# Antibody variants against a DUF503 domain-containing protein

The target, a DUF503 domain-containing protein from Chloroflexota: MVVSVCKIEILLYSRSLKEKRRVIKSLLAQIRSRKNVSAAEVGLQDKFDFSIVGLSSVSDNRKVSESIIDQTIRVIENSKFEFEIIKIEREVALGI

The starting Fv, with heavy (HC) and light (LC) chains each numbered sequentially: VH: DVQLKQSGPGLVQPSQSLSITCTVSGFTYTRQVSHWVRQSPGKGLEWLGVILSRGSTNYNAAFISRLTISKDNSKSQVFFKMNSLQANDTGIYYCGRYGNHAPMEYWGQGTSVTVSS VL: DIQMTQTTSSLSASLGDRVTISCRASQDVYYILNWYQQKPDGTVKLLIYYISNLASGVPSRFSGSGSGTDYSLTISNLEQEDIATYFCQQFVGNIWTFGGGTKLEIK

This is the structural model for those sequences.
Amino acid sequence: MVVSVCKIEILLYSRSLKEKRRVIKSLLAQIRSRKNVSAAEVGLQDKFDFSIVGLSSVSDNRKVSESIIDQTIRVIENSKFEFEIIKIEREVALGI
Amino acid sequence: DVQLKQSGPGLVQPSQSLSITCTVSGFTYTRQVSHWVRQSPGKGLEWLGVILSRGSTNYNAAFISRLTISKDNSKSQVFFKMNSLQANDTGIYYCGRYGNHAPMEYWGQGTSVTVSS
Amino acid sequence: DIQMTQTTSSLSASLGDRVTISCRASQDVYYILNWYQQKPDGTVKLLIYYISNLASGVPSRFSGSGSGTDYSLTISNLEQEDIATYFCQQFVGNIWTFGGGTKLEIK
């Protein structure tokens, strides 16, 4: 079993937590509509101009799990939601 | 090859309006975030505002009463209009656009604006 | 509002020198700190984004560093084409502010 994980730090053009939560909810829904990927906001929930989004993908094959993360990052990059990706950190967990 | 070309008048009479058009070519991303910045002898670089991909705007509070940023996505153009110009509005006005992962990766050539007294 | 201060407004150096330009924020900018180069003809380009990432086409003699409130831009092996004014910039809270600029001249 292989698990690929990804942490994405984003900057938002929101001026309130209500605006931010609307954007993040929509982004997470778009990501969650894809097969074999889980997503959640994992940090900076109380900041209206920042967010940290976590992704994970489980597979029997490392290349497949990493490809799913790559495709999800590309979906996020091509999203019409108004934000900017600041930092991407990724890791592959092997051995279970 | 992303290019931003600015057009608009360089000489403006006091109390008149400034209009600048920024035409974007070569851009392939769906997100179209455009910022406007000016440089003046007295204040250096100043951020004026931003227009976001869906048309929402955010303005510097000092300019919000007289500044309008708009766009026409079908023409790949962003429009800057500032009313009631005075001599201290003399400067160079730039449009800029974000790249995929870098802010203001693409800059227009600048529009030199002189407000005659 | 976050103020960005570049205490050195003008700097002279010789070709081949290592030059460091400083920028101080009035509060933590959460690594949203960029550097821009403005050439004498008015052309502006991004040099460094998010503290230390080189923008596309920027020579490796440029580097950025810093954390919290203190940041710097370093030019190793100064070249004639590096004559320009250098600005730091932050974007916390959806409000941009720039440093006052540091004009670099070659002796």

All structures and binding changes were computed predictions, and none was checked by experiment.

## The loops facing E82, R15 and I86

The first variant changed HC G to R at position 55 and N to E at 58, and LC Y to N at 31 and I to A at 32. HC G55 had grazed target E82, and HC N58 had hydrogen-bonded to R15. LC Y31 had hydrogen-bonded to E9, and LC I32 had packed against F50 and I86. The substitutions made predicted binding weaker. No reliable pose emerged, though alanine may have underfilled that hydrophobic patch.

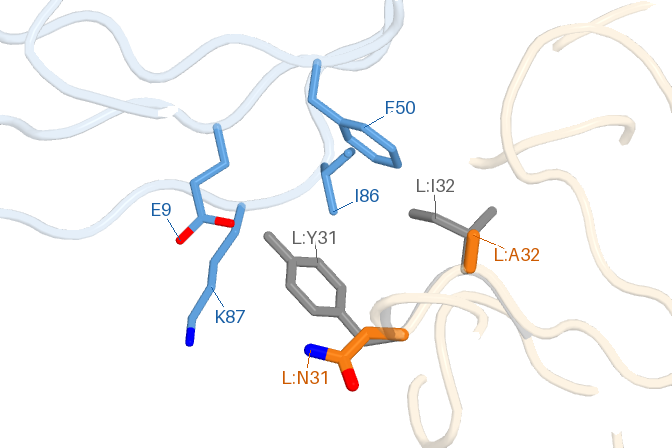
LC Y to N at 31 and I to A at 32, overlaid on the parent's pose near E9, F50 and I86, with old side chains gray, new ones orange and target residues blue. Here and below, any dashes link polar atoms that lie close in one sampled model; the text counts only contacts that most of the models share.

Next came HC V to R at position 33, S to W at 53, Y to G at 59 and N to I at 100. The S53 backbone had hydrogen-bonded to target E82, while the others only brushed Y13, R15 and E77. Their modelled effect was to weaken binding. The pose was uncertain, leaving the cause open.

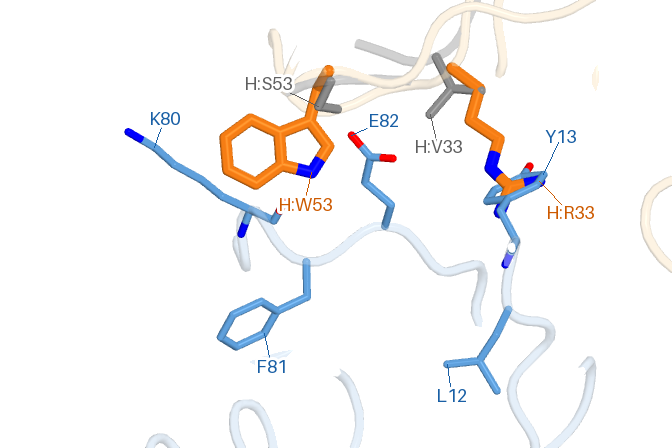
HC V to R at 33 and S to W at 53, overlaid on the parent's pose near target Y13 and E82.

HC N to Y at position 58 and Y to D at 98 accompanied LC V to I at 92. The old residues had touched target R15, Y13 and E84, and F50, respectively. With these in place, the binder was predicted to underperform the parent. No dependable structure explained why.

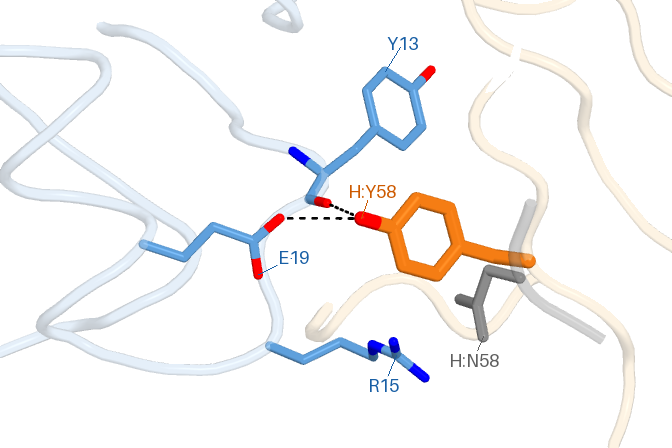
HC N to Y at 58, near target Y13, R15 and E19.

Another variant combined HC S to T at position 53, facing target E82, with LC Y to R at 31 and I to V at 32, both previously against I86. Together they appeared to favor binding in the model, and this became the parent. HC T53 kept the backbone bond, LC V32 added packing on L11, and LC R31 lay against K87 despite their like charges. Elsewhere, HC R31 gained a salt bridge to E84 and LC Y30 reached K47, while HC T30 lost its bond to N78. The new packing and charge pairing may have outweighed that loss.

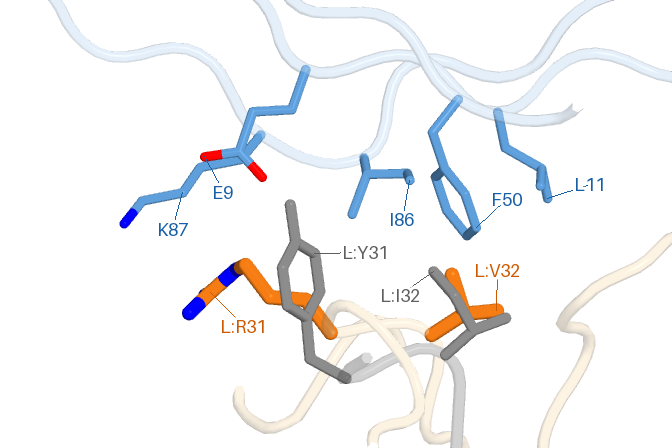
LC Y to R at 31 and I to V at 32, near target E9, L11, F50, I86 and K87.

## Around E84 and L11

HC T to S at position 53, R to L at 54 and Y to D at 98 came with LC V to I at 32. The first two had bound target E82 through their backbones, HC Y98 had rested on E84, and LC V32 on L11, F50 and I86. The model indicated greatly impaired binding. It gave no trustworthy pose to separate the causes.

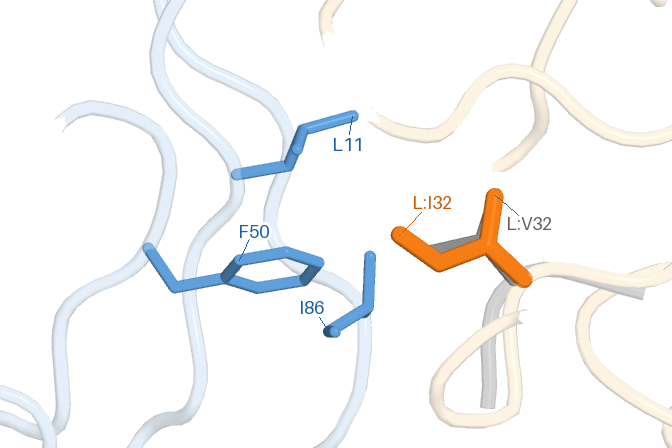
LC V to I at 32, near target L11, F50 and I86.

The next substitutions were HC R to F at position 31, L to Q at 52 and Y to L at 98, plus LC F to I at 91. HC R31 and Y98 had engaged target E84, while HC L52 and LC F91 had packed on Y13. The computed verdict was much worse. The pose was unresolved, but phenylalanine could not have kept the E84 salt bridge.

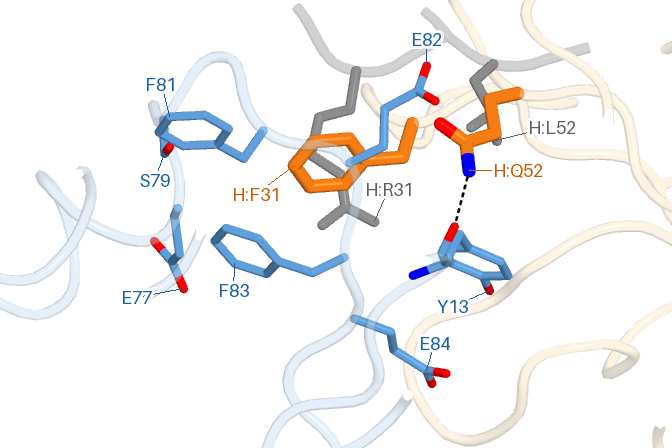
HC R to F at 31 and L to Q at 52, near target Y13, E82 and E84.

HC R to K at position 31 and Y to D at 98, both facing target E84, were joined by LC F to I at 91 and G to N at 93. LC F91 had covered L11 and Y13, and the G93 backbone had bonded to D49. These made predicted binding stronger and were carried forward. HC K31 kept the salt bridge and packed on E84, while HC D98 hydrogen-bonded to Y13, though close to E84's like charge. LC I91 retained L11, and LC N93 kept the D49 bond while adding packing on F48, a plausible gain. HC D98 and LC I91 had both appeared in weaker variants, so their value could not be judged alone.

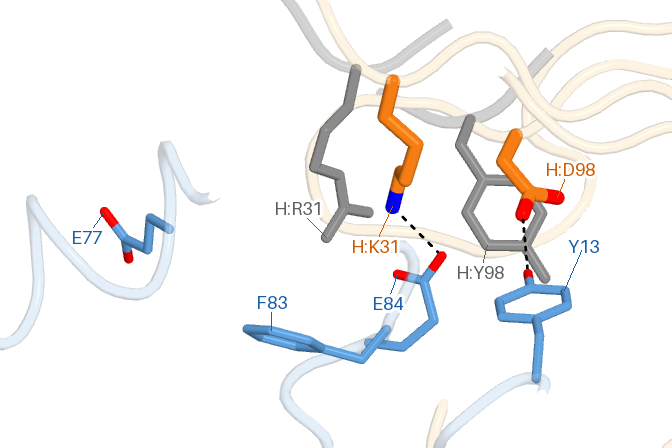
HC R to K at 31 and Y to D at 98, near target Y13 and E84.

A further variant changed HC K to Y at position 31, and LC R to Y at 31 and V to F at 32. In the parent, these had formed salt bridges to target E84 and E9 and packed on L11, F50 and I86, respectively. Their predicted effect was to weaken binding sharply. No firm pose emerged, but lost charge pairing and crowding at LC 32 were possible causes.

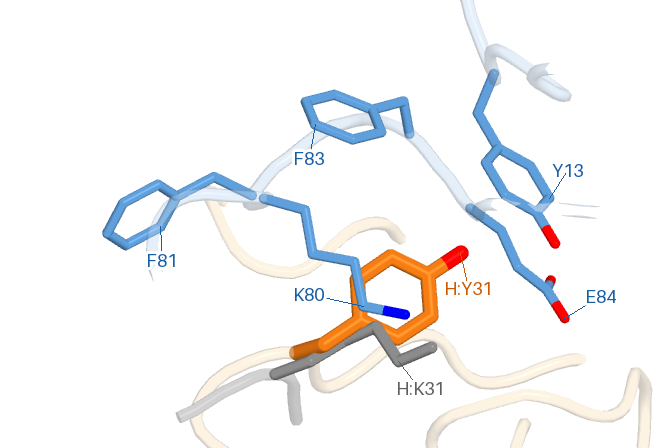
HC K to Y at 31, near target Y13, F83 and E84.

## The Y13–R15 loop and the F50 patch

HC T to K at position 30, N to R at 58 and N to D at 100 came with LC R to G at 31. HC T30 and N100 had lacked steady contacts, HC N58 had bonded to target R15, and LC R31 had paired with E9 beside K87. With these in place, the binder was predicted to outperform the parent and replaced it. HC R58 hydrogen-bonded to the Y13 backbone and packed on R15 despite their shared charge. LC G31 only grazed I86, while HC K30 and D100 made no stable contact. Relief of repulsion from K87 may have helped offset the lost E9 bridge.

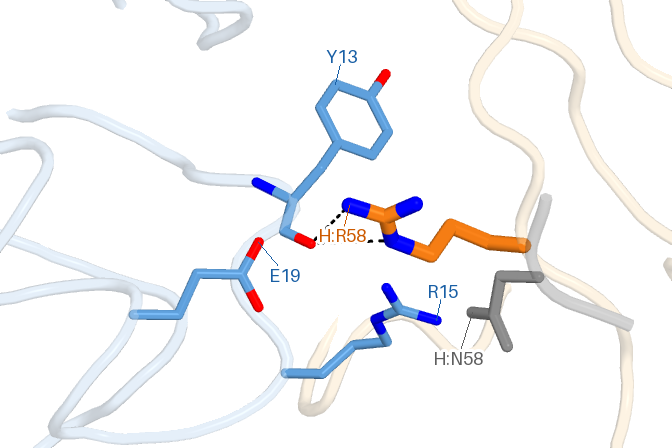
HC N to R at 58, near target Y13, R15 and E19.

HC L to I at position 52 was tried with LC Y to W at both 30 and 50. HC L52 had packed on target Y13 and E82, LC Y30 on L44, K47 and F50, and LC Y50 on I86. Together they appeared to disfavor binding strongly in the model. Yet those contacts persisted, and LC W50 added L11, E84 and a bond to the I85 backbone. The contacts did not explain the drop.

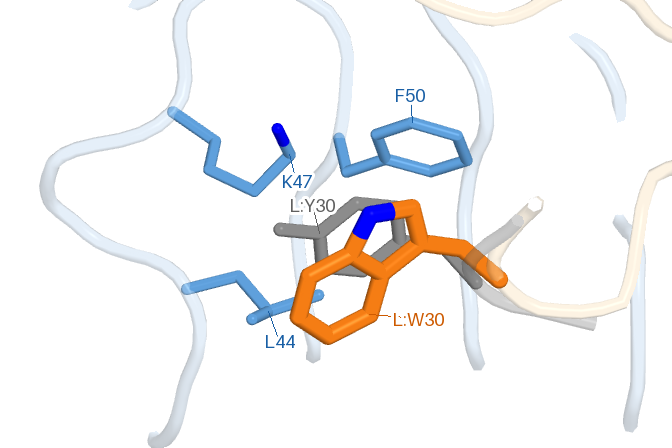
LC Y to W at 30, near target L44, K47 and F50.

HC L to H at position 52 then accompanied LC Y to Q at 30, I to M at 91 and V to W at 92. The old side chains had covered target Y13, L11 and the F50 patch. The model indicated severely impaired binding. It offered no reliable pose, though polar replacements may have suited these packing sites poorly.

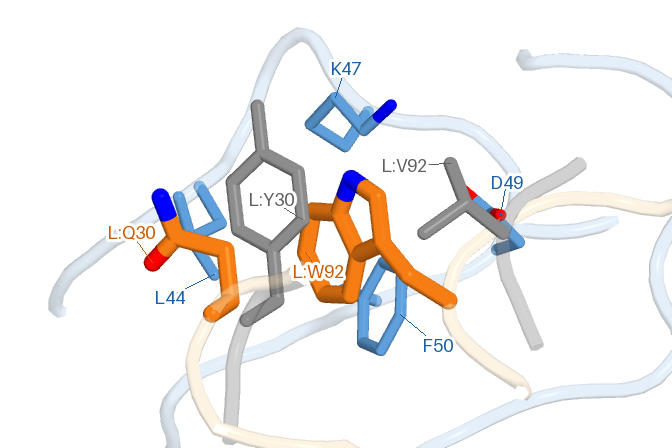
LC Y to Q at 30 and V to W at 92, overlaid on the parent's pose near target L44, K47 and F50.

Next were HC L to I at position 52 and R to N at 58, with LC N to Y at 93 and N to V at 94. LC N93 had engaged target F48 and D49, and the others had touched Y13. The computed verdict was far worse. The pose was uncertain, but valine could not have reproduced LC N94's side-chain bond to the S14 backbone.

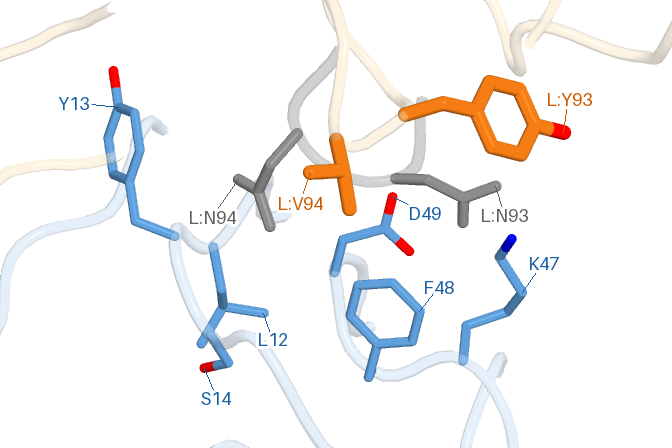
LC N to Y at 93 and N to V at 94, overlaid on the parent's pose near target Y13, S14, F48 and D49.

HC R to T at position 54 and R to F at 58 came with LC V to A at 92 and N to Y at 93. The old residues had met target E82, Y13 and R15, F50, and F48 and D49, respectively. The set made predicted binding much weaker. Without a dependable pose, no single cause stood out.

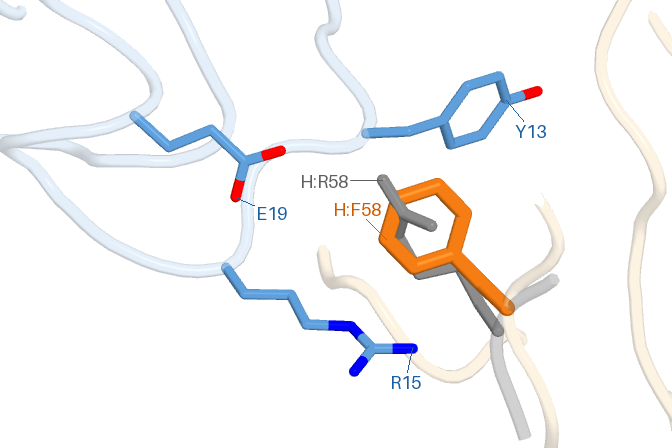
HC R to F at 58, near target Y13, R15 and E19.

## Beside K47 and E82

HC T to G at position 57 was combined with LC Y to L at 30 and N to Q at 93. HC T57 had brushed target R15, LC Y30 had spanned L44, K47 and F50, and LC N93 had met F48 and D49. Their modelled effect was to weaken binding. HC G57 made no steady contact, and LC Q93 kept both partners. LC L30 reached only F50, suggesting that the tyrosine's reach mattered.

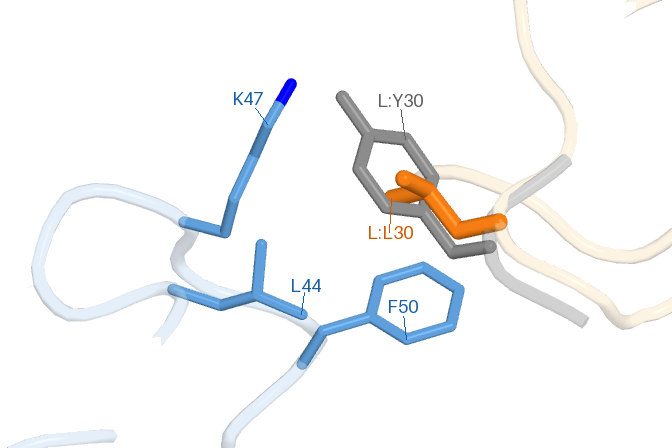
LC Y to L at 30, near target L44, K47 and F50.

HC R to G at position 54 and E to L at 105 came with LC G to I at 31. The HC R54 backbone had bonded to target E82, HC E105 had lacked steady contacts, and LC G31 had grazed I86. With these in place, the binder was predicted to fall far below the parent. HC G54 kept its bond, and the other two made no stable contact. New hydrogen bonds formed elsewhere, but packing on E84, K47 and I86 diminished, perhaps reflecting a shifted fit.

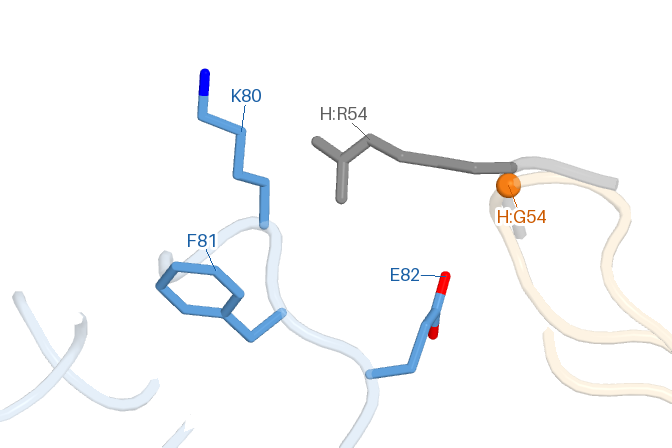
HC R to G at 54, near target K80, F81 and E82.

## The interface as a whole

The best design, predicted to bind far better than the start, was the variant that introduced HC R58 and LC G31: VH: DVQLKQSGPGLVQPSQSLSITCTVSGFTYKKQVSHWVRQSPGKGLEWLGVILTRGSTRYNAAFISRLTISKDNSKSQVFFKMNSLQANDTGIYYCGRDGDHAPMEYWGQGTSVTVSS VL: DIQMTQTTSSLSASLGDRVTISCRASQDVYGVLNWYQQKPDGTVKLLIYYISNLASGVPSRFSGSGSGTDYSLTISNLEQEDIATYFCQQIVNNIWTFGGGTKLEIK

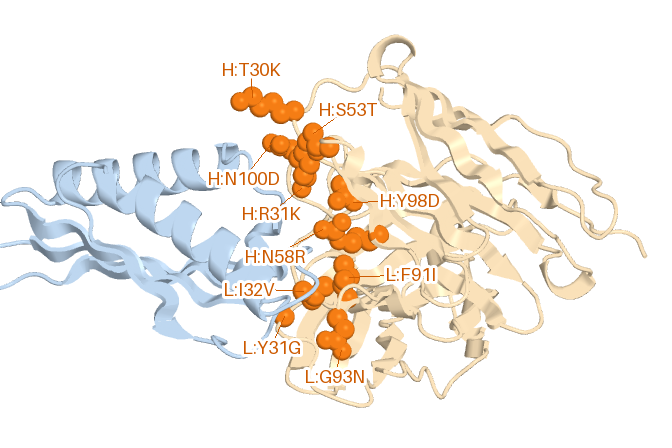
The final complex, with the target pale blue, the binder pale orange and side chains that differ from the start as orange spheres.

Because substitutions always came in groups, individual preferences remained inferences. The predictions favored modest aliphatic side chains at LC 32, 91 and 92 against target L11, F50 and I86, with tyrosines at LC 30 and 50 and glycine at LC 31. They favored a positive residue at HC 31 for E84, leucine at HC 52 against Y13 and E82, and backbone bonds from HC T53 and R54 to E82. HC R58 and LC N94 supplied hydrogen bonds to the Y13–S14 backbone, and LC N93 engaged F48 and D49.

The predictions argued against aromatics at HC 31 or LC 32, 92 and 93. Every variant that replaced HC L52, HC R54, LC Y30 or LC V92 also fared worse, even one that gained contacts.